# A helical minibinder for a fungal BAH domain-containing protein

A tyrosine, with its broad ring and polar tip, sat in a loop on our target, a fungal BAH domain-containing protein. The surrounding site included strands, a short helical stretch and an acidic loop.

The target had this sequence: MADAETCELSASHPPKPAATKSFTALLPEIKHQLIHLRHDHDKHEPEYFQDVAALSDVDLTAFDSDDIVAVRAGKVAYGVLIFGKVRLGKSNGGYIFVRWFVGGDDLDGDGVVEASEGEVEYKFHSFYTEDRHDAKPGERKYRAIMGEADELFFFSE

Our 64-residue binder began as: SRRERIRKIIRRIRLVIRQIRRNERKLRRSTDGKDRKNRRSFIRFLYEMLEELFEQLEEALEQQ

Predicted structure:
Amino acid sequence: MADAETCELSASHPPKPAATKSFTALLPEIKHQLIHLRHDHDKHEPEYFQDVAALSDVDLTAFDSDDIVAVRAGKVAYGVLIFGKVRLGKSNGGYIFVRWFVGGDDLDGDGVVEASEGEVEYKFHSFYTEDRHDAKPGERKYRAIMGEADELFFFSE
Amino acid sequence: SRRERIRKIIRRIRLVIRQIRRNERKLRRSTDGKDRKNRRSFIRFLYEMLEELFEQLEEALEQQ
């Protein structure tokens, strides 16, 4: 078994069925949470979402599992953490980083689900947002929208 | 059954606690700032898992 006692994320790879299935199950919640996140940030710091400020909520969330361009997965005690890079098709080259969880005792660290029917649970966790305390004047300090060159990494919140 | 569910929850609690202790030992030995940041974040996640498991255990014990 891979080192289940520490979280080592897989290399970045295309989504496998377990990731697309779990993302699809969580999709309504993911869309709702993204809209809520933009709304909350726009109250105090609209820079977070300035790259998609012109998109309606419908256009902002016009994505599904086909828009996952890369995932990284890490095995935990009784499940898998999945980090996904999701293309925002209505944006100009924008992406979001999403973290979610697939719970089950027999899951592989690569996100392959082998658990029996009814033993798997899905949980949305978070989106990556950036607050650069080291930003110089004129530099971007806040963002929630990633670019094509940005690679997935472990984030907690 | 209720008994089987409680046993499953307790097994998961033991696994999470073991993973927490292992990662805390690795954190104490780590001198790389990026590794330390990531390991603290993972430990925080493990404590959140543990909290959820204790809630599930409490619910299972109260279902009588």

A script chose substitutions, and each variant was built on and compared with the best design so far. Every structure and every effect on binding came from computation, not from experiment. All substitutions were in the binder.

1. We began with F42H+F45L, in helix 2. The starting design had no reliable placement on the target, so neither phenylalanine had contacts to describe. The predicted outcome was a gain in binding, and both substitutions were kept. H42 lay against the target's T6 and C7, and L45 against its L81. Smaller side chains may have let the helix settle, though we could not divide the credit.

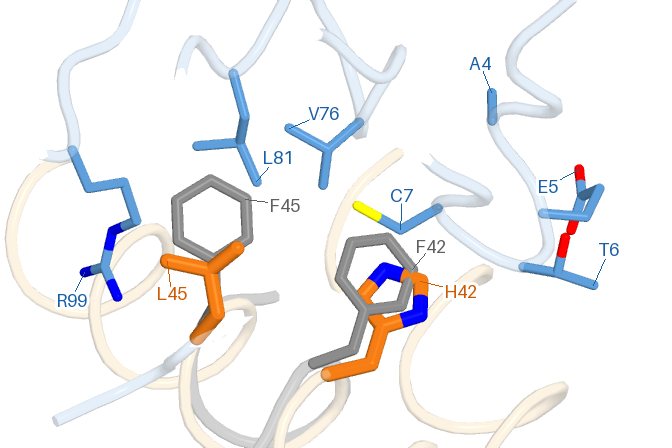
F42H+F45L near target T6, C7, V76 and L81, with old side chains gray, new ones orange and target residues blue. Only one of the repeated predictions is pictured each time, with dashes for its possible hydrogen bonds; only those that persist from model to model count as bonds in the text.

2. E24R reversed a charge in helix 1, where the glutamate had no lasting contact with the target. Our model estimated that binding hardly changed, and E24 stayed. The arginine found no steady partner either, probably explaining the indifference, although binder R44 gained a salt bridge to target E157.

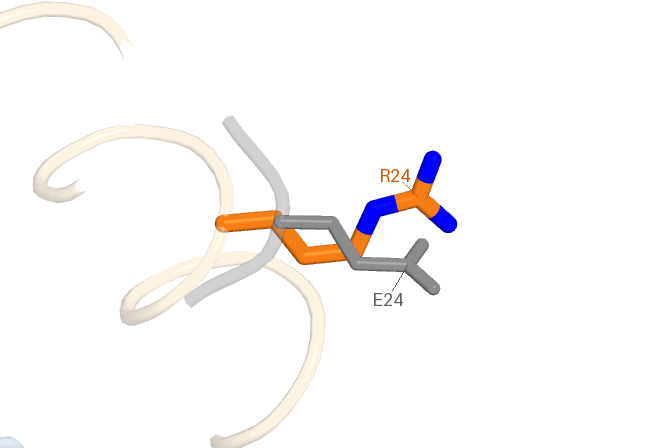
E24R, with no target residue near enough to draw.

3. R22M+M49R+L53M involved both helices. R22, in the first, had formed a salt bridge with target E5; in the second, M49 had touched target Y78 and F101, and L53 had touched Y78. Binding was expected to weaken sharply, and the variant was dropped. It could not be placed reliably. Putting a charge against aromatic rings at position 49 was one plausible cause.

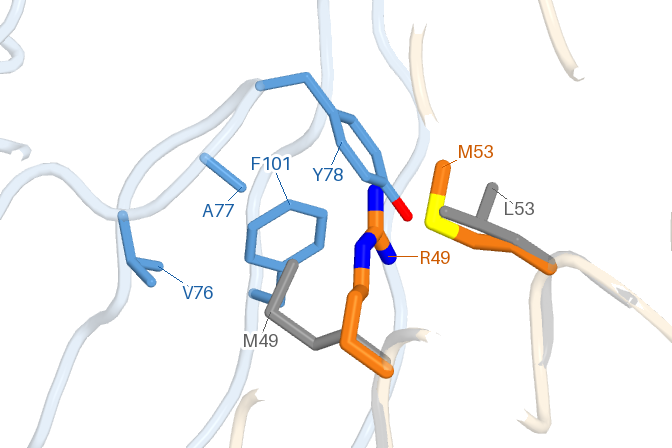
M49R+L53M laid onto the earlier pose, with target V76, Y78 and F101.

4. Next came V16L+K26A+E48Q. In helix 1, V16 had rested on target Y78 and K26 had grazed T6; in helix 2, E48 had paired with target R99. With these substitutions the modelled interaction was reinforced, and all were carried forward. L16 stayed on Y78, A26 brushed target D3, and Q48 hydrogen-bonded to the backbone of target S156. Binder L45 now reached R99 and Q19 reached target V76, while binder L15 and N23 lost contacts. The salt bridge was apparently dispensable, but no single substitution could claim the gain.

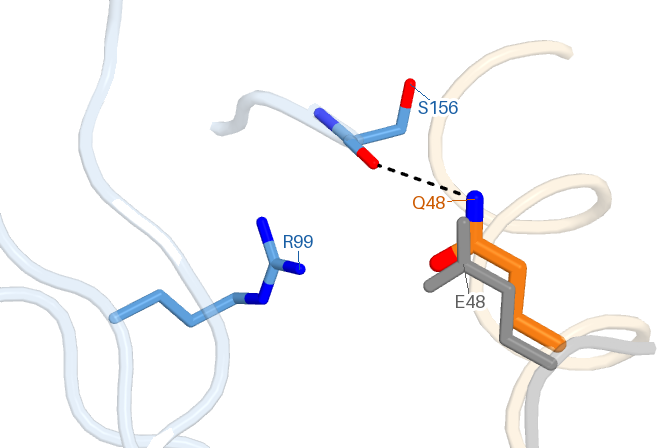
E48Q with target R99 and S156.

5. N38E replaced a helix 2 asparagine that had only skimmed target F154. Against the best design so far, the predicted result was a large gain, and E38 was kept. It formed a salt bridge with target R72 and leaned on F154. The binder shifted: Q19 and N23 gained hydrogen bonds to target E8, and A26 met target T6, while H42 and L45 gave up some packing. The new charge pair probably anchored a better alignment of both helices.

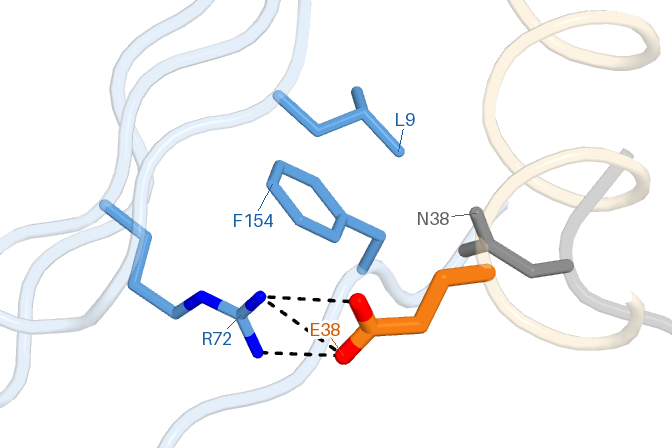
N38E with target L9, R72 and F154.

6. R11L+Q19H+R22Y lay along helix 1. R11 had brushed the target's acidic loop, and R22 had touched its E5 and T6. Q19 had rested on target V76 and hydrogen-bonded to E8 and the backbone of K75 and A77. Our model estimated greatly diminished binding. L11 found target L107 and Y22 kept T6, but of the glutamine's hydrogen bonds H19 retained only that to A77. Binder R12, L16 and N23 also lost contacts. Perhaps a rigid ring could not reproduce the amide's geometry.

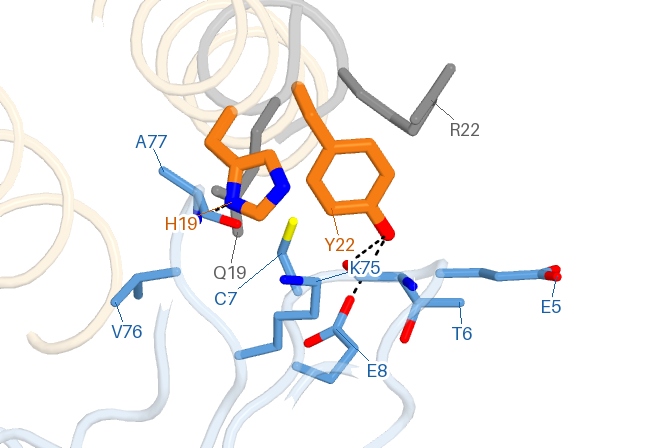
Q19H+R22Y with target E5, T6, E8, K75 and A77.

7. L16F+Q19R+L53A changed that same glutamine and a leucine in each helix, both of which had lain against target Y78. The hold on the target was predicted to weaken severely. No trustworthy pose emerged, so crowding at 16, lost hydrogen bonds at 19 and lost packing at 53 all remained possible causes.

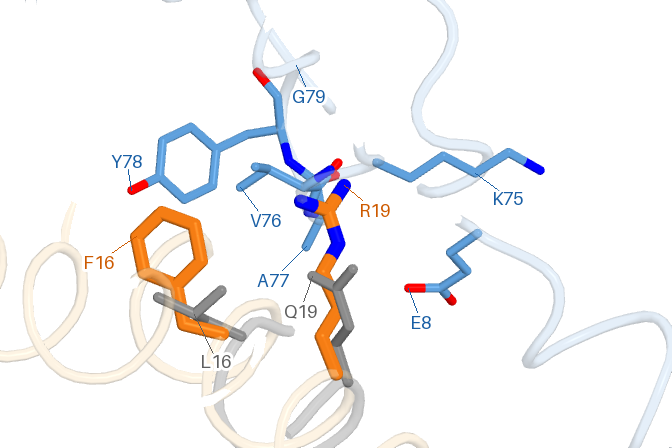
L16F+Q19R laid onto the earlier pose, with target E8, V76 and Y78.

8. In L15F+L16V+H42F, the helix 1 leucines had touched target D106 and Y78, respectively. H42, in helix 2, had touched target L9 and hydrogen-bonded to the K75 backbone. The computed interaction was badly undermined. F15 met target A77, which V16 only grazed, and F42 lay among target L9, G74, V76 and L81. That extra packing apparently could not repay the lost hydrogen bond and Y78 contact.

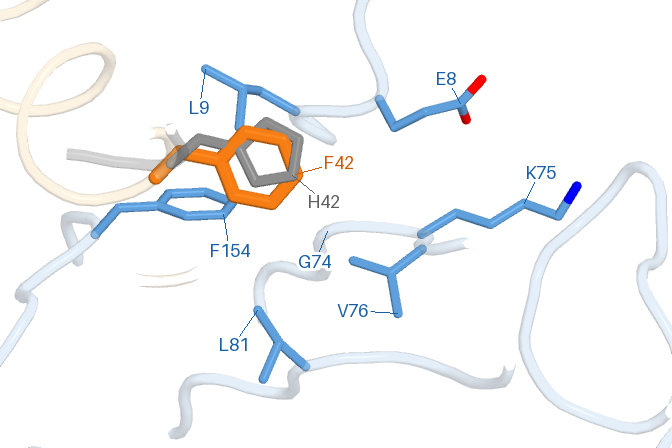
H42F with target L9, G74, K75, V76 and L81.

9. Then came R12Q+L15N+E38R. In helix 1, R12 had lain on target Y78, bonded to the G104 backbone and paired with E121, while L15 had touched target D106. E38, in helix 2, had paired with target R72. The predicted outcome was a heavy loss, with no dependable pose. Removing both salt bridges and setting arginine against arginine probably contributed.

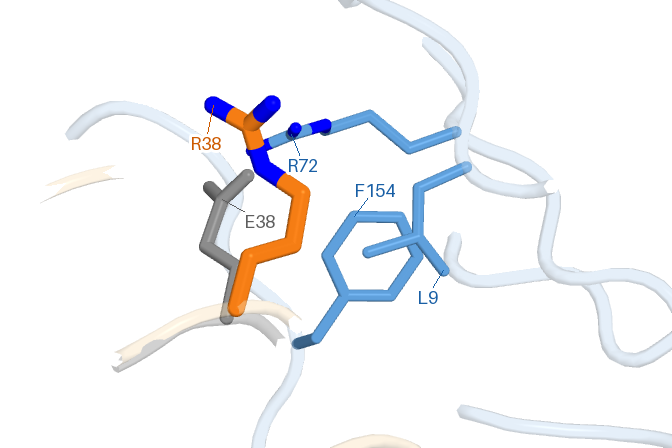
E38R laid onto the earlier pose, with target L9, R72 and F154.

10. R11G+E38W+S41V changed the helix 1 arginine beside the acidic loop, the helix 2 partner of target R72, and a nearby serine that had hydrogen-bonded to the backbone of target F154. Our model estimated far weaker binding and could not settle on a placement. Neither tryptophan nor valine could supply the polar interaction it replaced, and glycine may also have loosened helix 1.

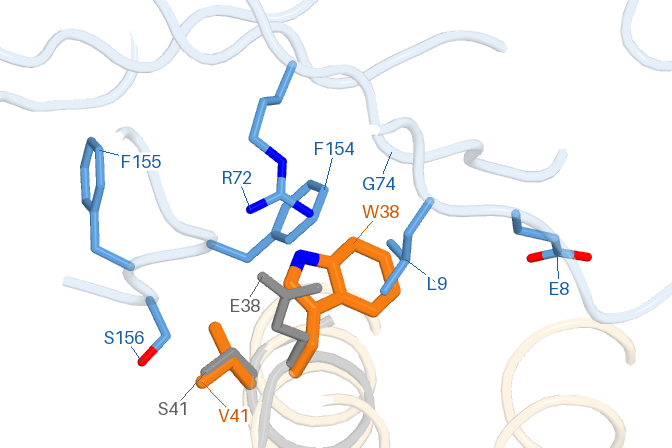
E38W+S41V laid onto the earlier pose, with target R72, F154 and S156.

11. R11D+M49K altered that lightly engaged arginine and the helix 2 methionine, which had nestled among target V76, Y78, L81 and F101. Binding was expected to fall steeply, and no reliable contacts could be read. Lysine probably brought a charge into a hydrophobic patch, while aspartate may have been repelled by target D106 and D108.

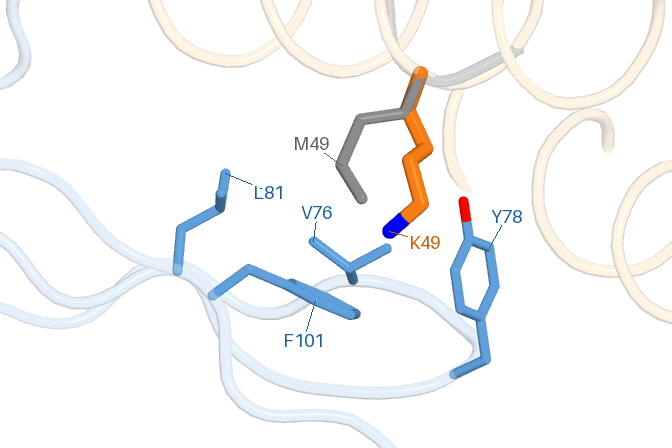
M49K laid onto the earlier pose, with target V76, Y78, L81 and F101.

12. R12Q+Q19A+E38F spanned both helices, at residues that had engaged target E121, E8 and R72, respectively. With these substitutions the predicted interaction was severely undermined, and the binder's position became uncertain. The likely reason was that several polar anchors went at once, though their shares could not be separated.

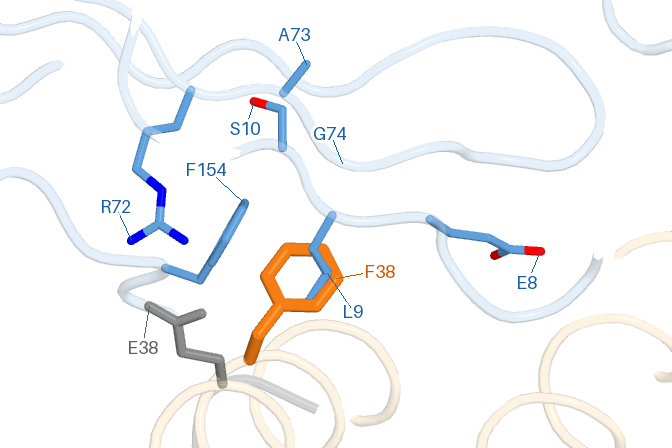
E38F laid onto the earlier pose, with target L9, R72 and F154.

13. H42R+L45R sat in helix 2, where H42 had met target L9 and the K75 backbone, and L45 had fitted against target L81, F83, R99 and S156. The computed result was a large loss of binding, without a credible pose. Long, charged side chains probably fitted this partly hydrophobic surface poorly, especially beside the positive R99.

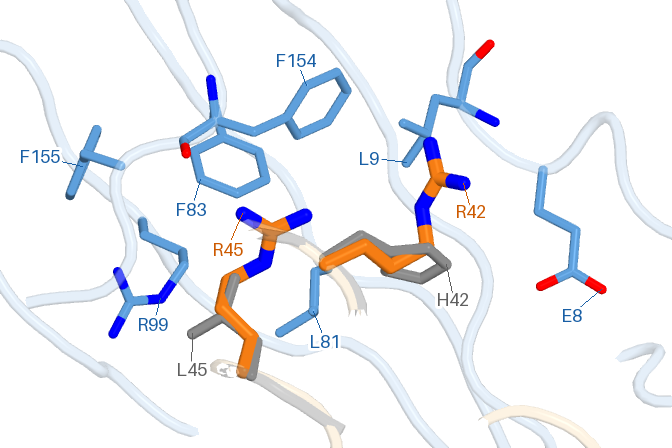
H42R+L45R laid onto the earlier pose, with target L9, L81, F83 and R99.

14. L15N+L16Y replaced the helix 1 leucines that had touched target D106 and Y78. Our model estimated much diminished binding, and offered no firm contacts to explain it. Tyrosine may have been too bulky at 16, as phenylalanine may have been earlier, but neither was tried alone.

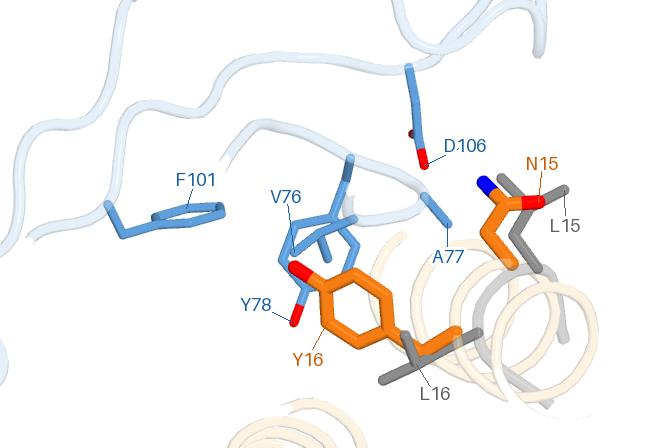
L15N+L16Y laid onto the earlier pose, with target A77, Y78 and D106.

15. L45V shortened the helix 2 side chain that had met target L81, F83, R99 and S156. Binding was expected to weaken, so the leucine stayed. Valine lost F83 and picked up target F154. Although binder H42 and M49 gained packing, R12, Q19 and N23 lost hydrogen bonds. Leucine's reach seemed to help keep the other helix aligned.

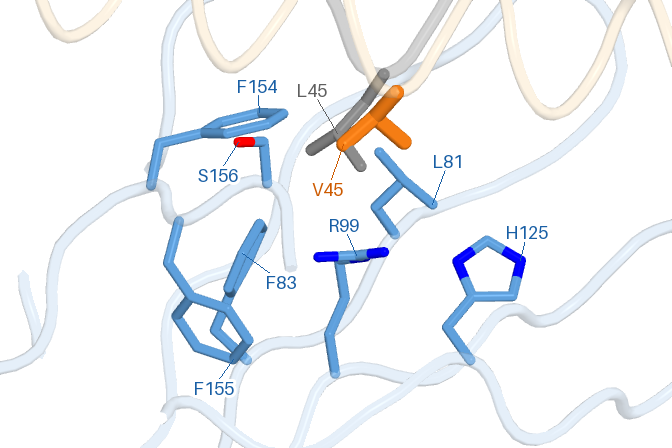
L45V with target L81, F83, R99, F154 and S156.

16. Q19E exchanged amide for acid in helix 1, where glutamine had bonded to target E8 and the K75 and A77 backbone. Through this substitution alone, the modelled interaction was greatly undermined. E19 kept target V76 and A77 but lost E8 and K75, and binder R12, L16 and N23 lost contacts too. Despite its similar shape, glutamate lacked the amide's hydrogen-bond donor and probably repelled E8.

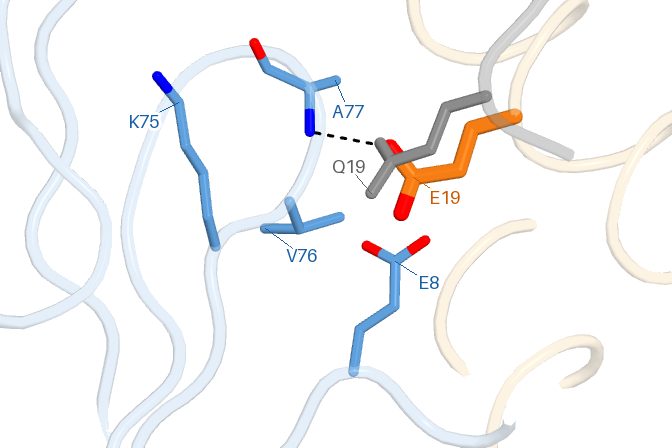
Q19E with target E8, K75, V76 and A77.

17. L46I swapped isomers in helix 2, where leucine had rested on target V76. The predicted outcome was a loss relative to the best design so far. Isoleucine made no steady contact, and binder Q19 and N23 lost their hydrogen bonds to target E8. Branching nearer the backbone apparently spoiled the fit.

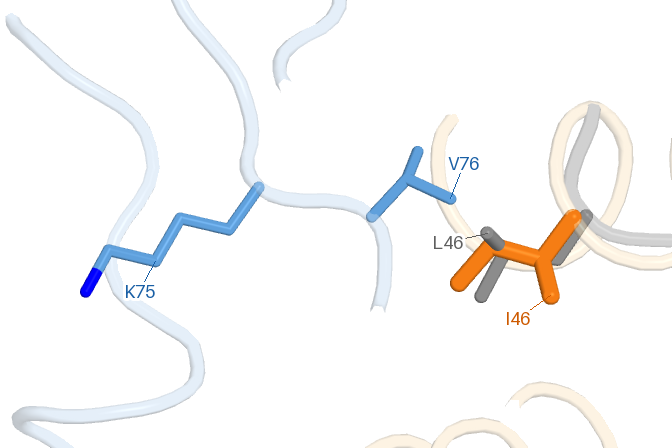
L46I with target K75 and V76.

18. M49N replaced the helix 2 methionine that had lain among target V76, Y78, L81 and F101. Our model estimated a steep drop in binding and gave no convincing pose. A short polar side chain probably could not fill this hydrophobic patch, a reading consistent with the earlier variants carrying arginine or lysine here.

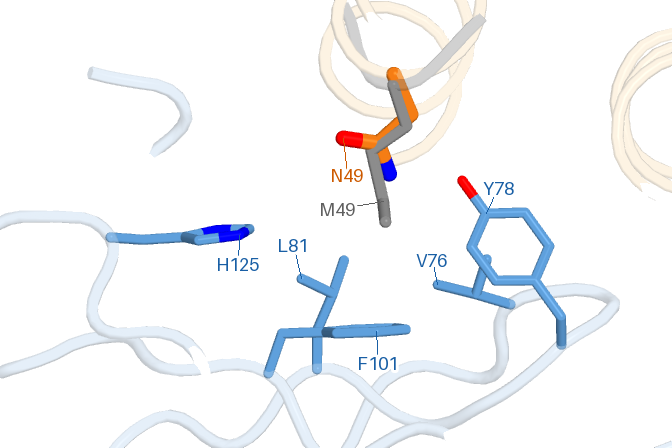
M49N laid onto the earlier pose, with target V76, Y78, L81 and F101.

The best design overall was variant 5, carrying V16L+K26A+N38E+F42H+F45L+E48Q. It had a confidently modelled interface and was predicted to bind far better than the start.

Its sequence was: SRRERIRKIIRRIRLLIRQIRRNERALRRSTDGKDRKERRSHIRLLYQMLEELFEQLEEALEQQ

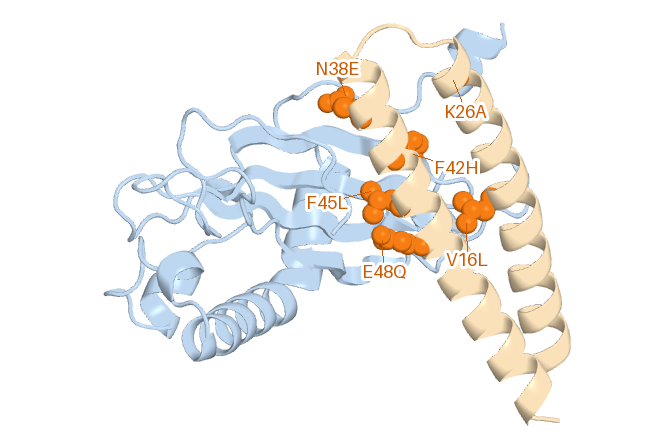
The final complex, with the target pale blue, the binder pale orange and side chains differing from the start as orange spheres.

So what did this target want? The predictions favored a hydrophobic center of well-fitted, nonaromatic side chains: binder M49 among target V76, Y78, L81 and F101, L45 against target L81 and F83, and L46 on V76. Binder L16 and L53 added packing on Y78, although they were only changed alongside other positions.

Around that center, the predictions favored specific polar partners, most clearly a glutamate at binder position 38 for target R72 and a glutamine at 19 for target E8 and the K75 and A77 backbone. Combined substitutions gave weaker support to binder R12, paired with target E121, and to binder S41 and H42, bonded to the target's backbone. Position 24 tolerated a charge reversal. The things to avoid, by these predictions, were charged or polar residues at 49, an acid at 19, branching close to the backbone at 45 or 46, and probably aromatic residues at 16 or 38 and arginine at 38, 42 or 45.